# Editing a minibinder against a DUF4157 protein

The target is a DUF4157 domain-containing protein from an Acidobacteriota bacterium, and the sequence used here may be just one domain of it. The binding site combines a short strand, a stretch of loop and helix rich in aromatic residues, and several neighboring helices.

Target sequence: MLPQTEFAIRVAGARVRHGFPWWLRPFLFPGVIALTLGRVIYIAPDAADIDRHIRHELVHVRQMSRLGLLRFLWRYMREYLGNRRRGLDSATAYRRISLEEEAFAAEADESV

The binder has 77 residues, arranged as a short N-terminal strand and three helices.

Starting sequence: FLRFRPEDDEARRETMREYLRRRAEAFRTGEIPRLFVRLFLKPEEEDDDDDEDRRREVAVVILMIYLMQLEMFNMAQ

In silico complex, binder last:
Amino acid sequence: MLPQTEFAIRVAGARVRHGFPWWLRPFLFPGVIALTLGRVIYIAPDAADIDRHIRHELVHVRQMSRLGLLRFLWRYMREYLGNRRRGLDSATAYRRISLEEEAFAAEADESV
Amino acid sequence: FLRFRPEDDEARRETMREYLRRRAEAFRTGEIPRLFVRLFLKPEEEDDDDDEDRRREVAVVILMIYLMQLEMFNMAQ
Repeated sequence: MLPQTEFAIRVAGARVRHGFPWWLRPFLFPGVIALTLGRVIYIAPDAADIDRHIRHELVHVRQMSRLGLLRFLWRYMREYLGNRRRGLDSATAYRRISLEEEAFAAEADESV
Repeated sequence: FLRFRPEDDEARRETMREYLRRRAEAFRTGEIPRLFVRLFLKPEEEDDDDDEDRRREVAVVILMIYLMQLEMFNMAQ
């Protein structure tokens, strides 16, 4: 992990955990590589390019701090379903969630 | 917020279908609902009100995450 990533984690008040806790695993589908809950970012133990994933997820940490976790999830799901109703495919519907658009923009901006 | 490994091949899709088949069976037999209740909704315990409120919030969050995964996977089929 790059030193600048470690610094960004501390500034955000976030914590990164490698691996998923046992109580969470039964409820995650195979292939999940990252999940953010509040200030905790869970990364799969075998994930590559973790600095990029953490950069993306730190946006969600800030969003969850502003909105609260339940309001974040409600908005997230509502927008996804709305996008699907407008005929967007699954991948596009995901990318067009406003909360994800902000995170992908930060991910693309490597200065962050 | 919930990121998946890139789609790569048919073998991984078959593994996912098998996983979901087993998971659906566990829901139908009650295994997963009982696990969820035990971990997140157990009513009798050491009666700490803050712990109870925290457990309920976690339970709702876990349920929402699971439903989100179902929607994203079912629509991708």

All structures and effects on binding described here come from computation, with no experiment behind them. In each round, a script edits the best design so far, called the parent. Target residues are always identified as such; all others belong to the binder.

## Round 1: F36M + K42A

What happens when F36, which rests against target F27 from helix 2, becomes methionine, and K42, a loop residue with no lasting target contact, becomes alanine?

The pair is predicted to be advantageous and gives the new parent. M36 still meets target F27, and I32 now joins it. A flexible side chain may let the helix settle around that ring, though either edit could be responsible.

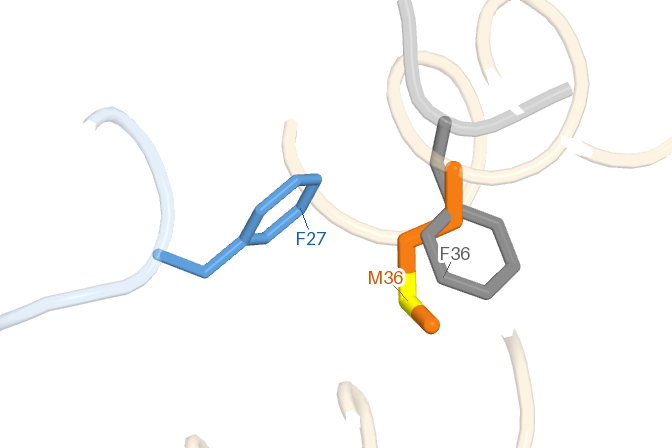
F36M beside target F27, with the old side chain in gray, the new one in orange and the target in blue. Here and below, any dashes link polar atoms that lie close in one sampled model; the text follows the consensus of the predictions, so the two can differ.

## Round 2: R5K + Y66N

R5, just past the binder's strand, forms a salt bridge with target D46, while Y66 in helix 3 lies against target F27 and F29. Can lysine and asparagine stand in?

The change is predicted to be severely damaging, so the parent stays. K5 keeps a backbone hydrogen bond to target G31 but loses the salt bridge, and N66 hardly reaches target F27. Lost aromatic packing is a plausible cause, although the edits are not separated.

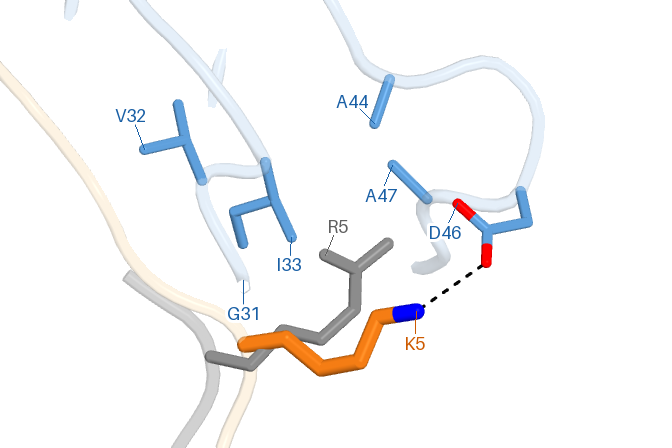
R5K among target G31, V32, I33, A44, D46 and A47.

## Round 3: F1M + D47E + M68F

F1 occupies a pocket lined by target L35, H60, M64, F72, L73 and Y76. Loop residue D47 has no regular partner, and M68 in helix 3 touches target Y76 and M77. How does replacing all three play out?

This combination is predicted to be highly damaging and is dropped. The binder cannot be placed reliably on the target, leaving no contacts to explain why.

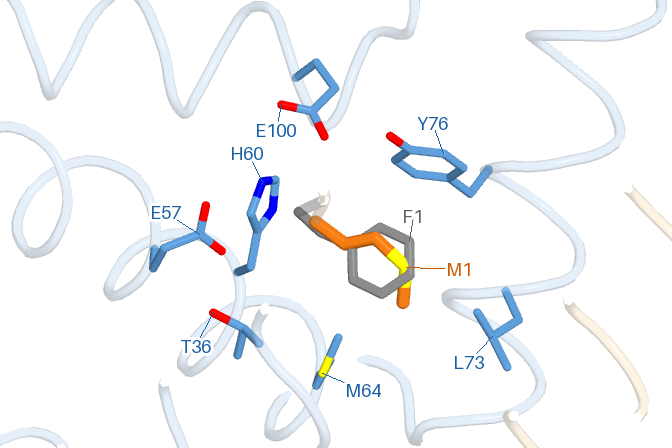
F1M with target T36, E57, H60, M64, L73, Y76 and E100.

## Round 4: L20K

L20 in helix 1 leans on target F29. What does lysine do there?

It is predicted to be damaging, and leucine stays. K20 makes no lasting target contact, and nearby R23 loses its hydrogen bond to the backbone of target P26. A charged side chain is probably a poor substitute beside this nonpolar patch.

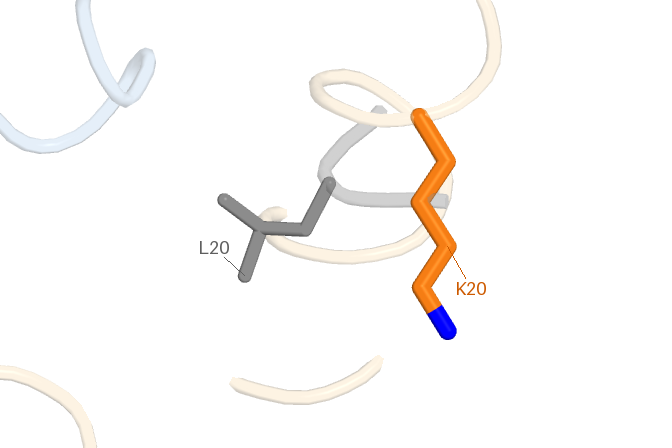
L20K, with the old binder laid onto the new pose and no target residue close enough to draw.

## Round 5: M68F

How does M68F fare alone, replacing the methionine that sits against target Y76 and M77?

By itself, the edit is predicted to be advantageous, and it enters the parent. F68 keeps both contacts and extends to target Y80, while neighboring M64 picks up target M77. The broad, rigid ring likely covers this hydrophobic helix face more fully. In hindsight, the result of round 3 points to the other edits or to the combination.

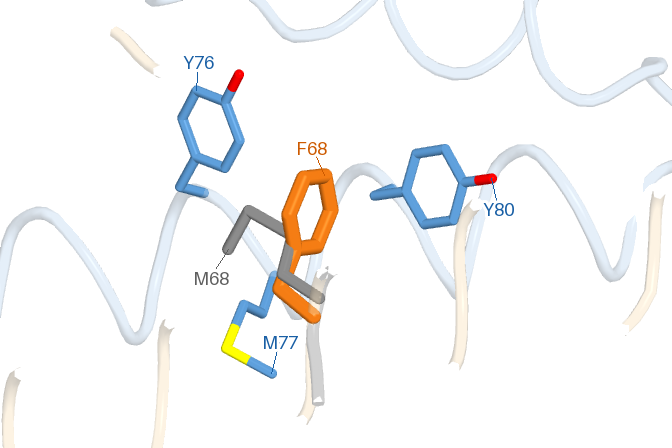
M68F against target Y76, M77 and Y80.

## Round 6: Y66H + E71K

In helix 3, Y66 contacts target F27 and F29, and E71 lies along target Y80 and L81. What follows from a smaller ring at one position and a reversed charge at the other?

The prediction is strongly damaging, and neither edit is kept. No dependable bound arrangement emerges. Histidine may be too small and polar for the target's phenylalanines, but the lysine could matter as much.

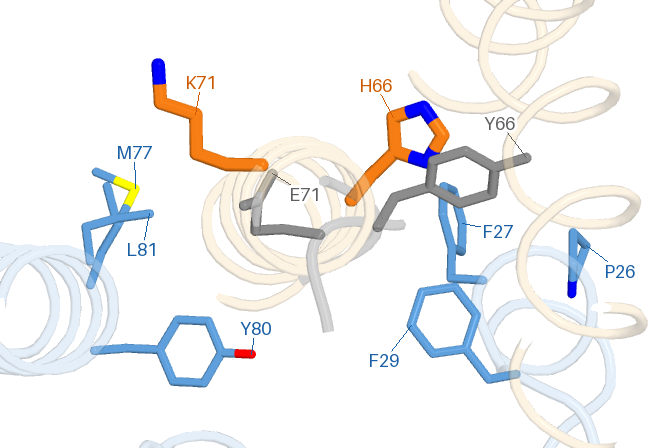
E71K and Y66H with target P26, F27, F29, M77, Y80 and L81.

## Round 7: F1M + Y19W + P43L

F1 fills its pocket, Y19 in helix 1 touches target F29 and P30, and loop residue P43 has no stable target contact. What if they become methionine, tryptophan and leucine?

Together they are predicted to be very damaging, leaving the parent unchanged. M1 retains the pocket contacts, W19 adds target F27 and L28, and L43 finds no partner. A few contacts are lost elsewhere, but nothing clearly accounts for so large a drop.

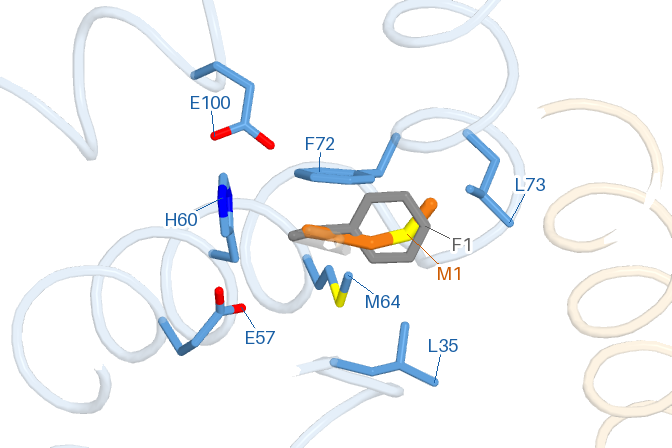
F1M amid target L35, E57, H60, M64, F72, L73 and E100.

## Round 8: R5F + F40I

R5 touches target I33 and pairs with target D46, while F40 in helix 2 meets target W23 and F27. How do phenylalanine and isoleucine compare?

They are predicted to be markedly damaging and are discarded. F5 lies against target I33, A44 and D46 but cannot form a salt bridge. I40 falls out of contact, and L39 loses target W22 and F27. Looser packing along helix 2 may contribute, as may a nonpolar ring beside an acid.

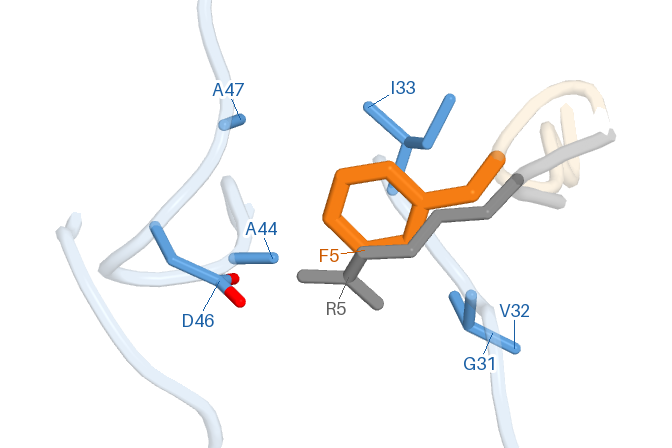
R5F with target G31, V32, I33, A44, D46 and A47.

## Round 9: T15R + Y19W

In helix 1, T15 has no consistent target contact, and Y19 rests on target F29 and P30. What comes of enlarging both?

The result is predicted to be damaging, so the parent stands. R15 finds no partner, and W19 spreads across target F27 through P30, while M16 and R23 lose contacts with the same stretch. Tryptophan may gain surface at its neighbors' expense in this setting, though its effect is not isolated.

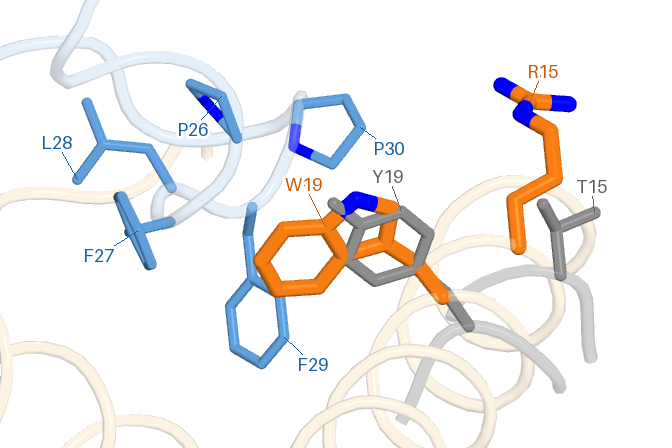
Y19W and T15R near target P26, F27, L28, F29 and P30.

## Round 10: M16I + E71R

M16 in helix 1 touches target P30, and E71 meets target Y80 and L81. Do isoleucine and arginine suit these places?

This pair is predicted to be damaging and is set aside. I16 shifts to target F29, while R71 only grazes target Y80 and L81. As in round 6, a positive charge at position 71 may be unwelcome, perhaps because target R84 is nearby, but both tests include a second edit.

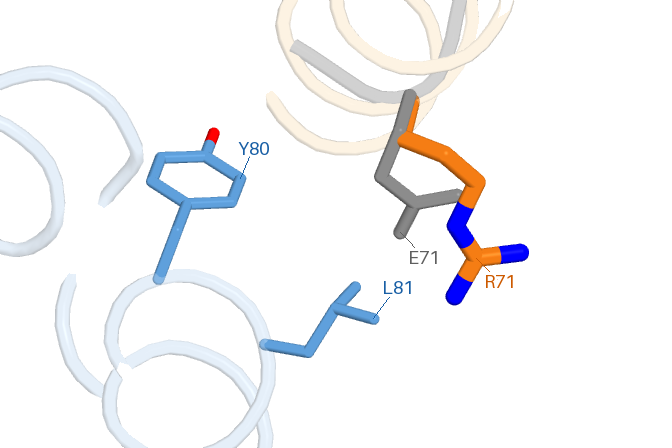
E71R beside target Y80 and L81.

## Round 11: Y19W + V61A

Y19 sits on target F29 and P30, and V61 in helix 3 touches target L69 and L73. What if the first grows while the second shrinks?

The combination is predicted to be advantageous and becomes the parent. W19 covers target L28, F29 and P30. A61 keeps only target L69, which binder E57 now also reaches. Alanine may let helix 3 sit in a way that accommodates the tryptophan, but neither edit can take sole credit.

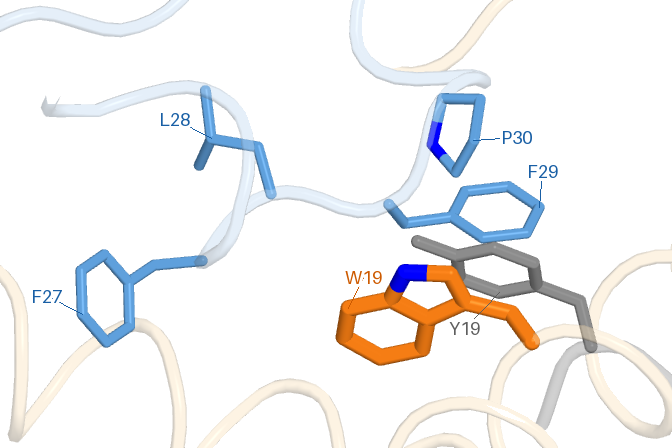
Y19W with target F27, L28, F29 and P30.

## Round 12: R3L + W19M + L35F

Strand residue R3 hydrogen-bonds to target H53, W19 covers target L28 through P30, and binder L35 in helix 2 touches target P26 and F27. How does the interface respond to replacing them?

These edits are predicted to be heavily damaging, and none survives. L3 preserves the backbone pairing with target I33 and A34 but loses the bond to target H53. M19 gives up target L28, and F35 shifts toward target W22 and W23. Putting leucine in polar surroundings is one possible cost among several.

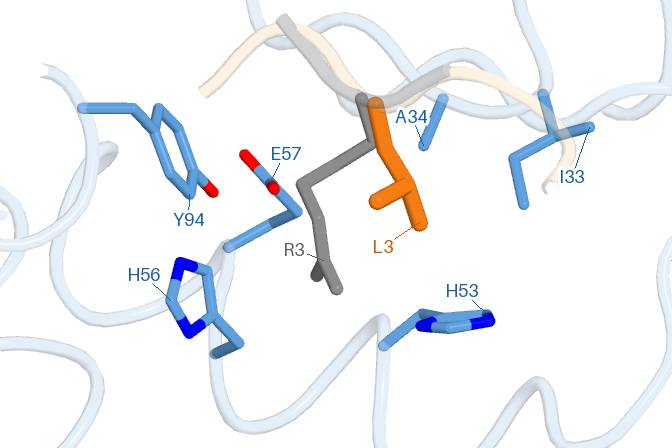
R3L among target I33, A34, H53, H56, E57 and Y94.

## Round 13: R5Q + L63I

R5 holds its salt bridge to target D46, and L63 in helix 3 touches target F27. What do glutamine and isoleucine change?

The pair is predicted to be tolerated, with essentially no difference, and the parent is retained. Q5 keeps the backbone bond to target G31 and the contact with target I33. The salt bridge disappears and I63 leaves the interface, suggesting that neither interaction is essential here.

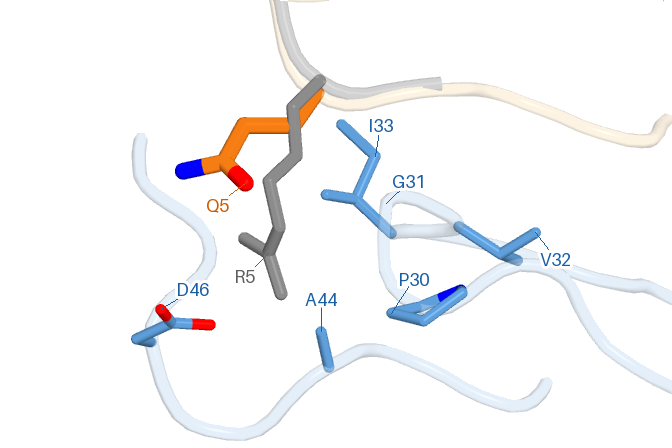
R5Q with target P30, G31, V32, I33, A44 and D46.

## Round 14: F1Y + L35M + I62M

F1 fills the pocket and pairs its backbone with target T36. Binder L35 meets target P26 and F27, and I62 in helix 3 meets target W23, L24 and F27. What is the effect of a tyrosine and two methionines?

A severely damaging effect is predicted, so the parent remains. Both methionines keep the old partners. Y1 stays in the pocket, but its hydrogen bonds rearrange, and the backbone pairing with target A34 passes from R3 to L2. The added hydroxyl may push the strand out of alignment.

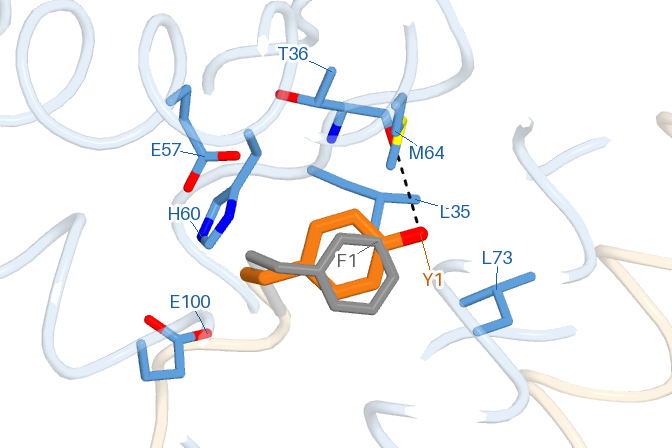
F1Y amid target L35, T36, E57, H60, M64, L73 and E100.

## Round 15: R23E + I65M + F73V

R23 in helix 1 bonds to the backbone of target P26. In helix 3, I65 touches target L73, and binder F73 touches target F29. How much do these three replacements matter?

They are predicted to be tolerated, about level with the parent, and are not carried forward. E23 loses the hydrogen bond, M65 turns toward target F27, L28 and L35, and V73 still reaches target F29. These positions may be permissive, or gains and losses may cancel.

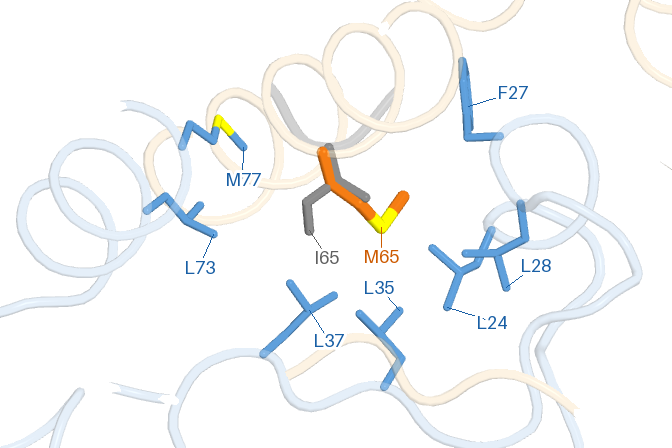
I65M with target L24, F27, L28, L35, L37, L73 and M77.

## Round 16: F1M + T15R + M16S

F1 sits in its pocket, and both T15 and M16 now touch target F29. What happens with methionine, arginine and serine in their places?

The trio is predicted to be advantageous and becomes the parent. M1 keeps the main pocket contacts and adds a backbone hydrogen bond to target Y76, while R15 and S16 stay on target F29. New hydrogen bonds also link L2 to target Y94 and W19 to target L28. Since F1M and T15R both appear in rejected designs, their value probably depends on the surrounding edits.

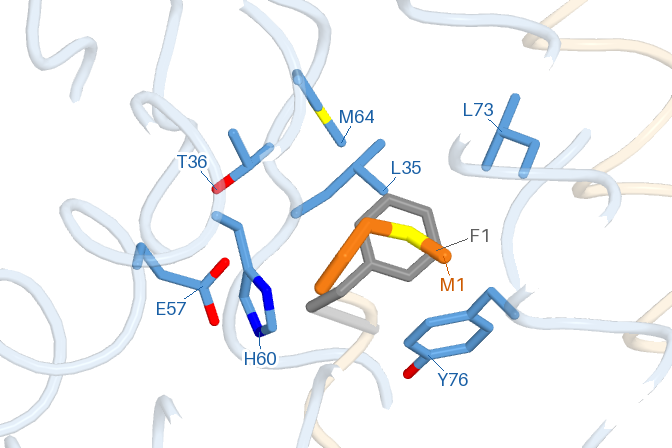
F1M with target L35, T36, E57, H60, M64, L73 and Y76.

## Round 17: P43L

P43 lies in the loop after helix 2, without a persistent target contact. What does leucine alone do there?

The edit is predicted to be damaging, and proline stays. L43 and L39 both gain contact with target W23, so the contacts do not explain the result. Proline's rigidity may help shape the loop.

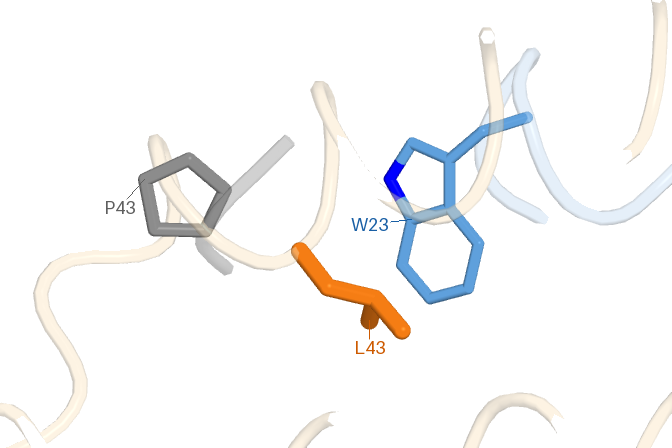
P43L beside target W23.

## The final design and what the target wants

The best design comes from round 16 and carries F1M + T15R + M16S + Y19W + F36M + K42A + V61A + M68F. Its predicted binding is far better than that of the starting design, and its interface is modelled with confidence.

Final sequence: MLRFRPEDDEARRERSREWLRRRAEAFRTGEIPRLMVRLFLAPEEEDDDDDEDRRREVAVAILMIYLFQLEMFNMAQ

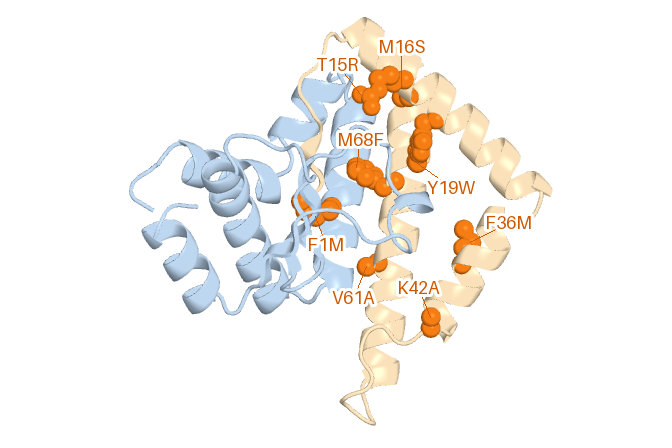
The whole final complex, with the target in pale blue, the binder in pale orange and side chains that differ from the start as orange spheres.

The predictions favor an N-terminal segment that pairs its backbone with the target from G31 to T36. Binder position 1 calls for a hydrophobic side chain in the pocket, either phenylalanine or, in a suitable background, methionine. Arginine suits position 3, near target H53 and E107, while position 5 appears to accept glutamine as well as arginine.

They also favor hydrophobic cover around target F27 and F29, supplied by binder W19, L35, M36, I62 and Y66, with leucine preferred over lysine at position 20. Against target Y76, M77 and Y80, phenylalanine at position 68 is the one predicted gain traced to a single edit. Position 61 can be as small as alanine.

The clearest edits to avoid are L20K and P43L, each predicted to be damaging alone. On weaker evidence from combined edits, the predictions also disfavor tyrosine at position 1, leucine at 3, phenylalanine at 5, isoleucine at 40, smaller polar residues at 66 and a positive charge at 71.